# Mutational analysis of a minibinder against an ArsR/SmtB family transcription factor

A site that mixes charged, polar and nonpolar side chains asks a binder to cover hydrophobic surface while supplying partners for the polar groups it shields from water. The site studied here lies on an ArsR/SmtB family metalloregulator transcription factor from Allisonella. It spans a largely polar helix and a neighbouring stretch of strand and loop bearing basic and aromatic residues. All structures and binding outcomes below are computed, and none comes from an experiment.

Target sequence: MDAIVFALLCKALSDSNRVKIVELLVNGEMCGCKLLDNLQITQPTLSHHMKILSECGLVKSRRVWKNIYYSLNCETLTAFQNYVEHLKCGPSCMALAEGDLC

Starting minibinder, 77 residues: GPPEWIMYLGPYLDDPEFARAFTEALDSNSDEAYAAFADVLRREAGFTEEQAAEIARDLREHRAYFKAWWREYLALQ

The predicted pose of the binder on its target:
């Protein structure tokens, strides 16, 4: 993952409803109706959010008849987590509590 | 409440052929346009004939709801 892809994922997660959708999907796939029951938004707004999350690769979908099931893309989420893990203070930055760097 | 099947067609909402058939059915409210929409559901989304007919009837029965739904969705894009 590079900085451009990371920034796109950050932009996708810059909305509190989209963050909540990701949180709801942590424990397994959910249908759109169940997601909507946990959110205070309209159906068209949910469809808009799911499009954003799907296009950046955070969410996957599968359809069975009139039902759609959403799940997290674990590969994308893991890559995002790993990138964030490397955005931590180094030894010189952490020393700022005792000096005037960082 | 209103039928919720439209949110389950999320992958198809941006497909130009689906969007055109959907809006033409709502705008014209004609038997021919609903039949064309059912054909698109079968070809593009893989619905059976019976399933596509059910969705097309639902679209017709809740026409005002789906016109407003589509307008709100497009405004978000």
């Amino acid at each position: 993952m590079d900085a451009i892809v990371f920034a796109l994922l950050c932009k996708a997660l810059s909305d509190s409803n989209r963050v909540k959708i990701v949180e709801l999907l942590v424990n397994g796939e959910m249908c759109g109706c169940k997601l909507l029951d946990n959110l205070q938004i309209t159906q068209p707004t949910l469809s808009h959010h799911m499009k954003i999350l799907s296009e950046c690769g955070l969410v996957k979908s599968r359809r069975v008849w009139k039902n759609i099931y959403y799940s997290l893309n674990c590969e994308t989420l893991t890559a995002f987590q790993n990138y964030v893990e490397h955005l931590k203070c180094g030894p010189s930055c952490m020393a700022l509590a005792e000096g005037d760097l960082c | 409440g209103p039928p919720e099947w439209i949110m389950y067609l999320g992958p198809y909402l941006d497909d130009p052929e689906f969007a055109r058939a959907f809006t033409e059915a709502l705008d014209s409210n004609s038997d021919e346009a609903y039949a064309a929409f059912a054909d698109v559901l079968r070809r593009e989304a893989g619905f059976t004939e019976e399933q596509a007919a059910e969705i097309a009837r639902d679209l017709r029965e809740h026409r005002a709801y789906f016109k407003a739904w589509w307008r709100e969705y497009l405004a978000l894009q």

The binder meets the target mainly through helices 1 and 4. Each mutant is made from, and compared with, the best design so far, called the incumbent. Target residues are always identified as such, and all others belong to the binder.

## 1. E72K

With E72K, the binder is predicted to hold the target less firmly. E72, in helix 4, hydrogen-bonds to target T42 and rests against target T42 and P44. Lysine keeps only the proline contact, so the loss of a hydrogen-bond acceptor for the threonine is a plausible cause. New contacts elsewhere, including E4 with target C33, do not compensate, and the starting design remains the incumbent.

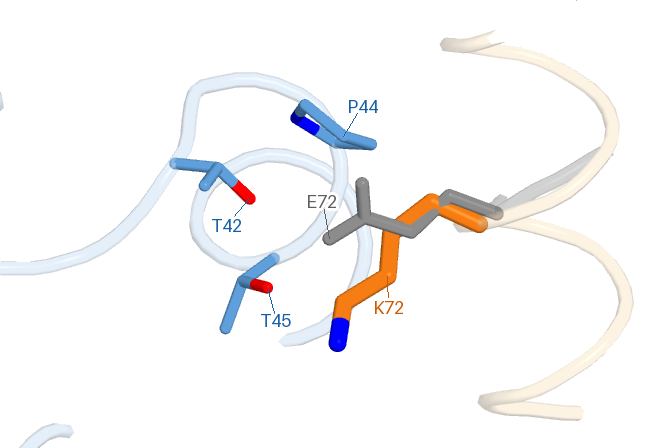
E72K beside target T42, P44 and T45, with the old side chain in gray, the new one in orange and target residues in blue. Each close-up shows one of several predicted models, with close polar atoms joined by dashes; the text goes by what most predictions agree on, which may be fewer bonds.

## 2. F47Y and Q77S

Predicted affinity after F47Y and Q77S is essentially unchanged. In the loop before helix 4, tyrosine retains the contacts of F47 with target R63 and W65 and adds a hydrogen bond to the arginine. At the C-terminus, the shorter serine loses the hydrogen bond from Q77 to target K51. The effects may cancel, or both may be small. Neither mutation is kept.

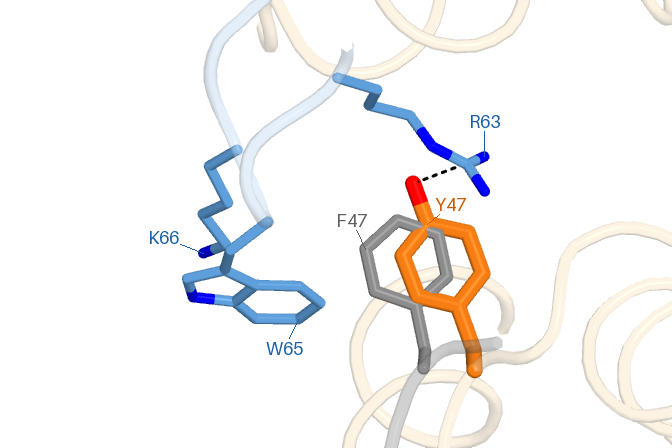
F47Y with target R63, W65 and K66.

## 3. Y73K

The Y73K mutant is expected to bind the target far worse. Y73, in helix 4, lies against target S47, whereas the mutant has no reliably modelled binding mode. A flexible, charged side chain is probably a poor substitute for a broad ring against the target helix. Y73 stays.

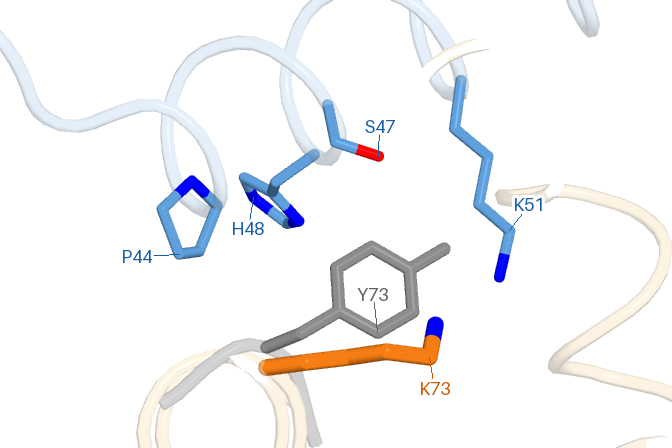
Y73K near target P44, S47, H48 and K51.

## 4. M7G

The modelled complex bearing M7G is likely tighter than that of the incumbent. M7, in helix 1, contacts target G32 and Q43, while glycine only grazes target Q43, I68 and Y70. However, I6 now reaches target Q43, Y8 meets target R63, and E54 settles against target K66. Removing the side chain may let helix 1 seat more closely. This mutant becomes the incumbent.

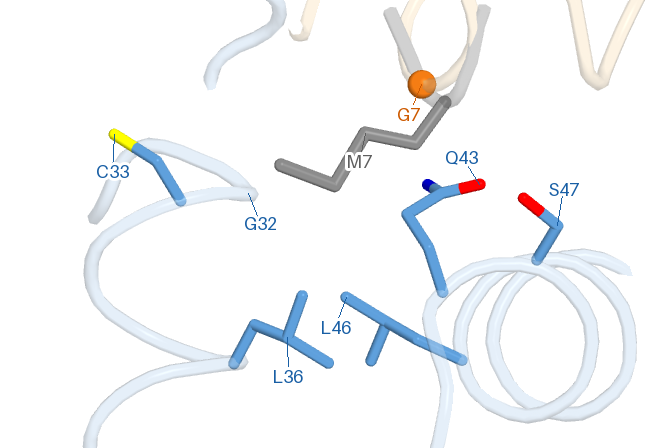
M7G among target G32, C33, L36, Q43, L46 and S47.

## 5. E72R

Should E72R be made, recognition of the target is predicted to deteriorate sharply. In the incumbent, E72 hydrogen-bonds to target T42 and T45, at the start of the target helix. The mutant cannot be placed with confidence. Arginine, like lysine, reverses the charge and cannot accept these hydrogen bonds, which may explain both results. E72 is retained.

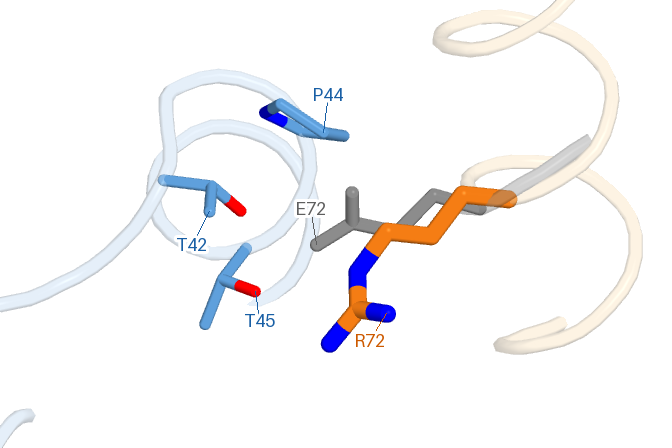
E72R overlaid on the earlier design's pose, with target T42, P44 and T45.

## 6. Y73M and Q77I

With Y73M and Q77I, the binder is predicted to hold the target much less firmly. The mutations replace the ring lying against target S47 and the terminal glutamine that hydrogen-bonds to target H48 and K51. Isoleucine has no polar side-chain group to take over that role, but without a dependable model the loss cannot be assigned to either position. Both mutations are discarded.

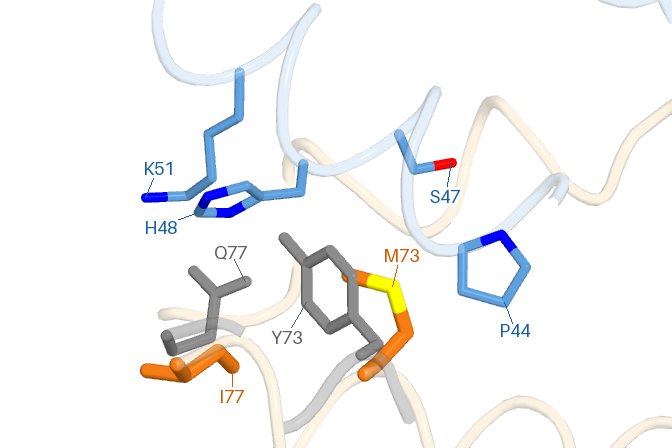
Y73M and Q77I with target P44, S47, H48 and K51.

## 7. E54M and L76E

Computed affinity after E54M and L76E is greatly reduced. Both positions lie in helix 4, where E54 forms a salt bridge with target K66 and touches target W65, and L76 covers target T45 and H48. No convincing complex emerges. Losing the ion pair, forcing a carboxylate into the leucine's place, or both could be responsible. The incumbent stands.

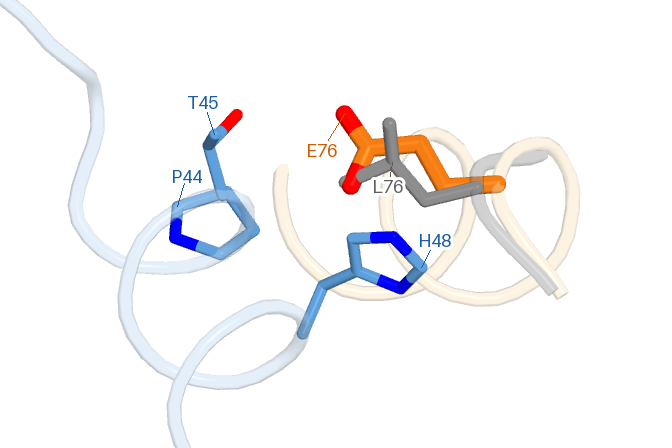
L76E overlaid on the earlier design's pose, with target P44, T45 and H48.

## 8. E72V

The E72V mutant is expected to bind far worse. Valine is short, branched and unable to form the side-chain hydrogen bonds that E72 makes with target T42 and T45, and the mutant's placement is uncertain. Because a neutral residue also fares badly, the penalty at this position seems to involve loss of the glutamate itself as well as any effect of positive charge. The mutation is dropped.

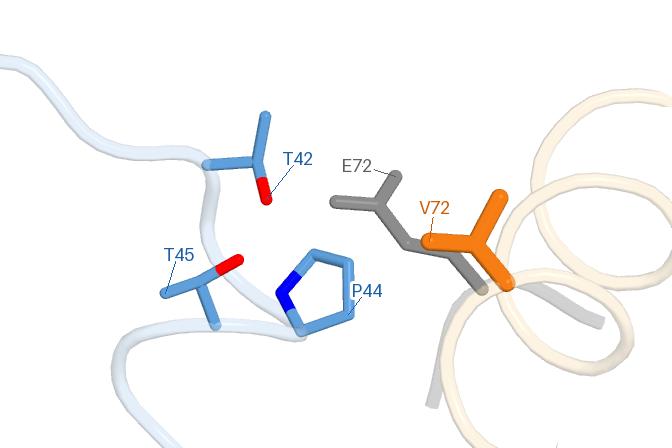
E72V superimposed on the earlier design's pose, beside target T42, P44 and T45.

## 9. D14A

The modelled complex bearing D14A is likely looser than that of the incumbent. D14, in the loop after helix 1, forms a salt bridge with target K51 but also sits near the like charge of target E55. Alanine makes no lasting contact, and I6 loses its contact with target Q43. The attraction apparently outweighs the repulsion, and D14 is kept.

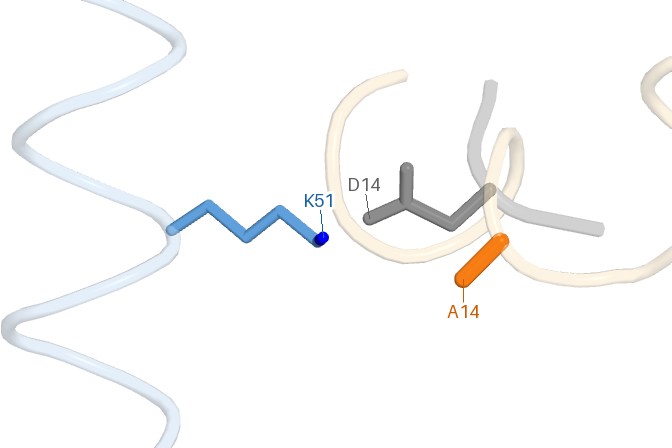
D14A beside target K51.

## 10. Q51K and E54N

Should Q51K and E54N be made, predicted recognition deteriorates severely. In helix 4, Q51 and E54 both lie against target W65, and E54 pairs with target K66. The mutations remove a negative charge and add a positive one near that lysine, which plausibly disfavors binding, although no trustworthy structure is available to show it. Neither is carried forward.

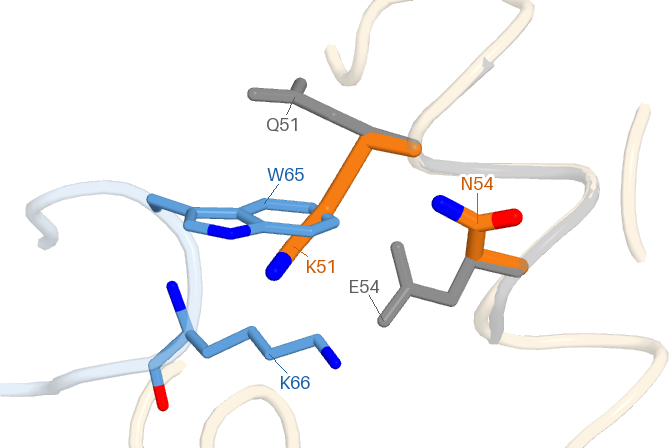
Q51K and E54N overlaid on the earlier design's pose, with target W65 and K66.

## 11. E54N and E72D

With E54N and E72D, the binder is predicted to hold the target far less firmly. Asparagine lacks the charge that pairs E54 with target K66. Aspartate keeps the charge of E72 but is a methylene shorter and may not reach target T42 and T45. The binding mode is unresolved and the effects cannot be separated, so aspartate alone remains untested. The incumbent is unchanged.

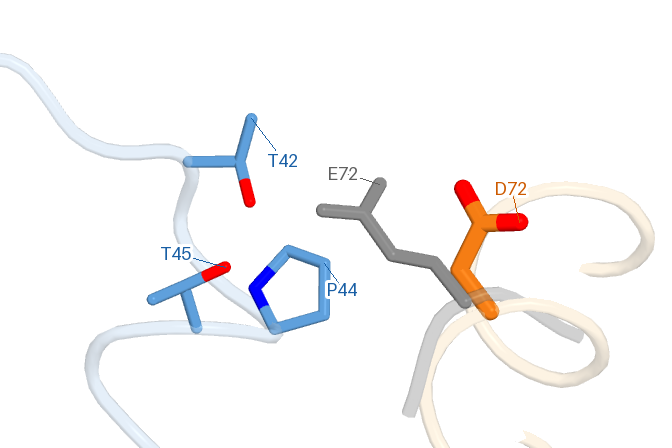
E72D placed on the earlier design's pose, near target T42, P44 and T45.

## 12. L76A and Q77H

Predicted affinity after L76A and Q77H falls steeply. At the binder's C-terminal end, L76 rests on target T45 and H48, and Q77 hydrogen-bonds to target H48 and K51. Alanine offers much less nonpolar surface, and histidine presents its polar atoms in a different geometry. Either could matter, as the mutant yields no reliable complex. Both are set aside.

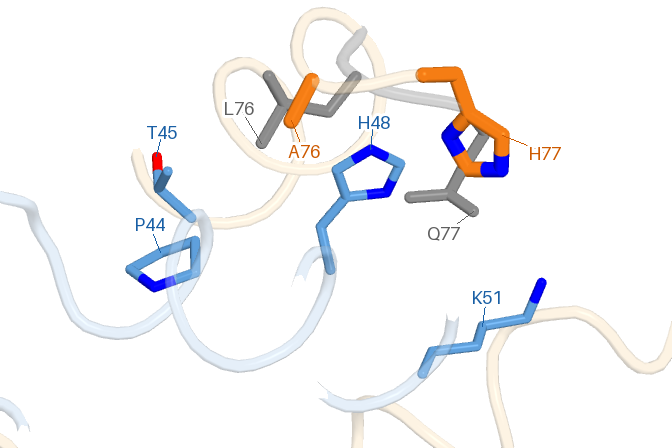
L76A and Q77H with target P44, T45, H48 and K51.

## 13. Y8W and P11F

The mutant carrying Y8W and P11F is expected to bind far better. In helix 1, P11 makes no stable contact, whereas phenylalanine reaches target M50, S54, I68 and Y70. Y8 lies along target R63 and W65 to I68 and hydrogen-bonds to the backbone of target K66. Tryptophan narrows the packing to target R63 and I68 but bonds to the backbone of both target W65 and K66.

Nearby, the G7 backbone gains a hydrogen bond to target Y70, and Y12 gains one to target R63, while W69 loses contact with target S47 and Q77 loses its bond to target K51. Covering a largely hydrophobic patch probably contributes, and replacing proline may also stabilize the helix, but neither mutation is tested alone. Both enter the incumbent.

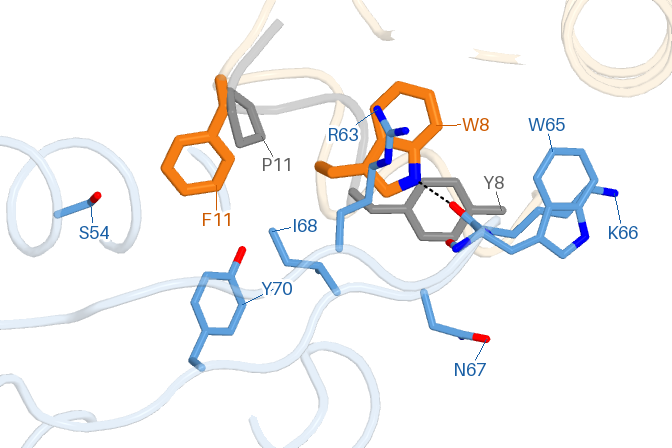
Y8W and P11F with target S54, R63, W65, K66, N67, I68 and Y70.

## 14. W69N

The modelled complex bearing W69N is likely much looser than that of the incumbent. W69, in helix 4, hydrogen-bonds to target Q43 and lies against target P44, while asparagine only brushes the proline. E72 also loses its hold on target T42, and F11 leaves target S54. Although W70 and Y73 now touch target P44, the indole at position 69 appears to be important for seating this part of the helix. W69 stays.

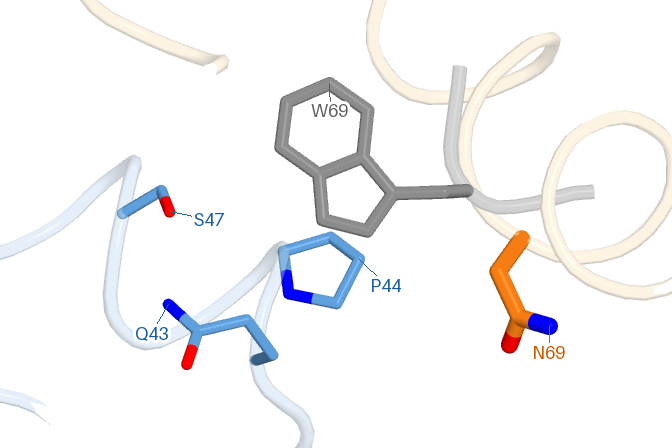
W69N beside target Q43, P44 and S47.

## 15. G10Q and A19L

Should G10Q and A19L be made, recognition is predicted to improve. G10, in helix 1, scarcely reaches target K51. Glutamine extends along target S47 and K51 and hydrogen-bonds to target S47 and Y70, whose hydroxyls suit an amide. Position 19, in helix 2, has no persistent target contact before or after. The contacts point to Q10, although an indirect effect of L19 cannot be excluded. Both mutations are carried forward.

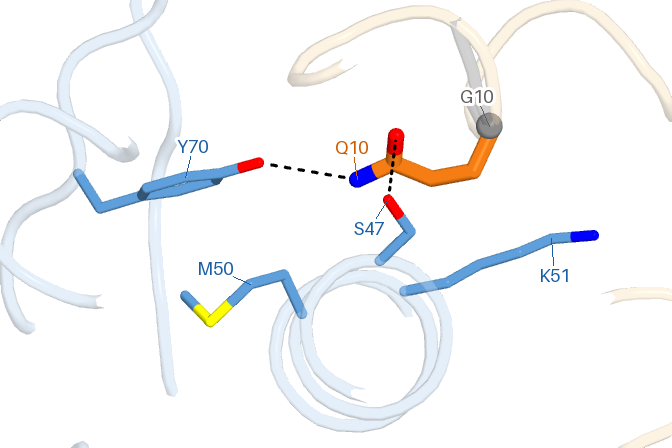
G10Q with target S47, M50, K51 and Y70.

## 16. Q10W

With Q10W, the binder is predicted to hold the target about as firmly. Tryptophan keeps a hydrogen bond to target Y70 and spreads onto target M50 and S54, but gives up the bond to target S47. Its neighbour F11 loses target S54 and Y70, and W8 loses its bond to the backbone of target K66, while W69 and Q77 regain bonds to target Q43 and K51, respectively. Gains and losses appear to balance, and Q10 is retained.

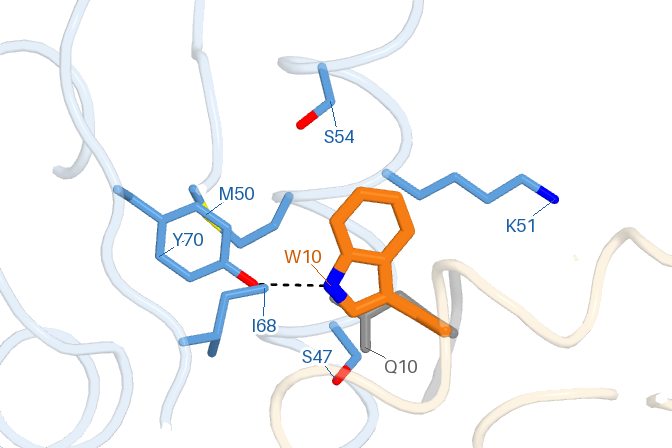
Q10W among target S47, M50, K51, S54, I68 and Y70.

## The best design and what the predictions favor

The best design carries M7G, Y8W, G10Q, P11F and A19L. Its interface is modelled with confidence, and it is predicted to bind far better than the starting design.

Final sequence: GPPEWIGWLQFYLDDPEFLRAFTEALDSNSDEAYAAFADVLRREAGFTEEQAAEIARDLREHRAYFKAWWREYLALQ

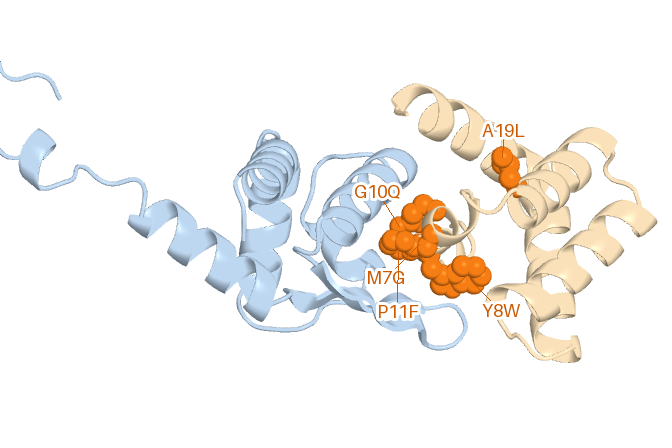
The whole final complex, with the target in pale blue, the binder in pale orange and the side chains that differ from the start as orange spheres.

In helix 1, the predictions favor glycine at position 7 together with aromatic residues at 8 and 11, which cover target R63, I68 and Y70. Position 10 accommodates either glutamine or tryptophan, each hydrogen-bonding to target Y70. Acidic residues are favored opposite the target's lysines: D14 for target K51 and, on evidence from double mutants only, E54 for target K66. Around target W65, the best design keeps F47, Q51 and I55.

Along the target helix, the predictions favor tryptophan at 69 against target P44, glutamate at 72 to accept a hydrogen bond from target T42, and tyrosine at 73 against target S47. L76 probably helps by covering target T45 and H48, although it is never changed alone. The changes to avoid are a basic residue or valine at 72, a small polar residue at 69, lysine at 73, and removal of the acidic partners for the target's lysines.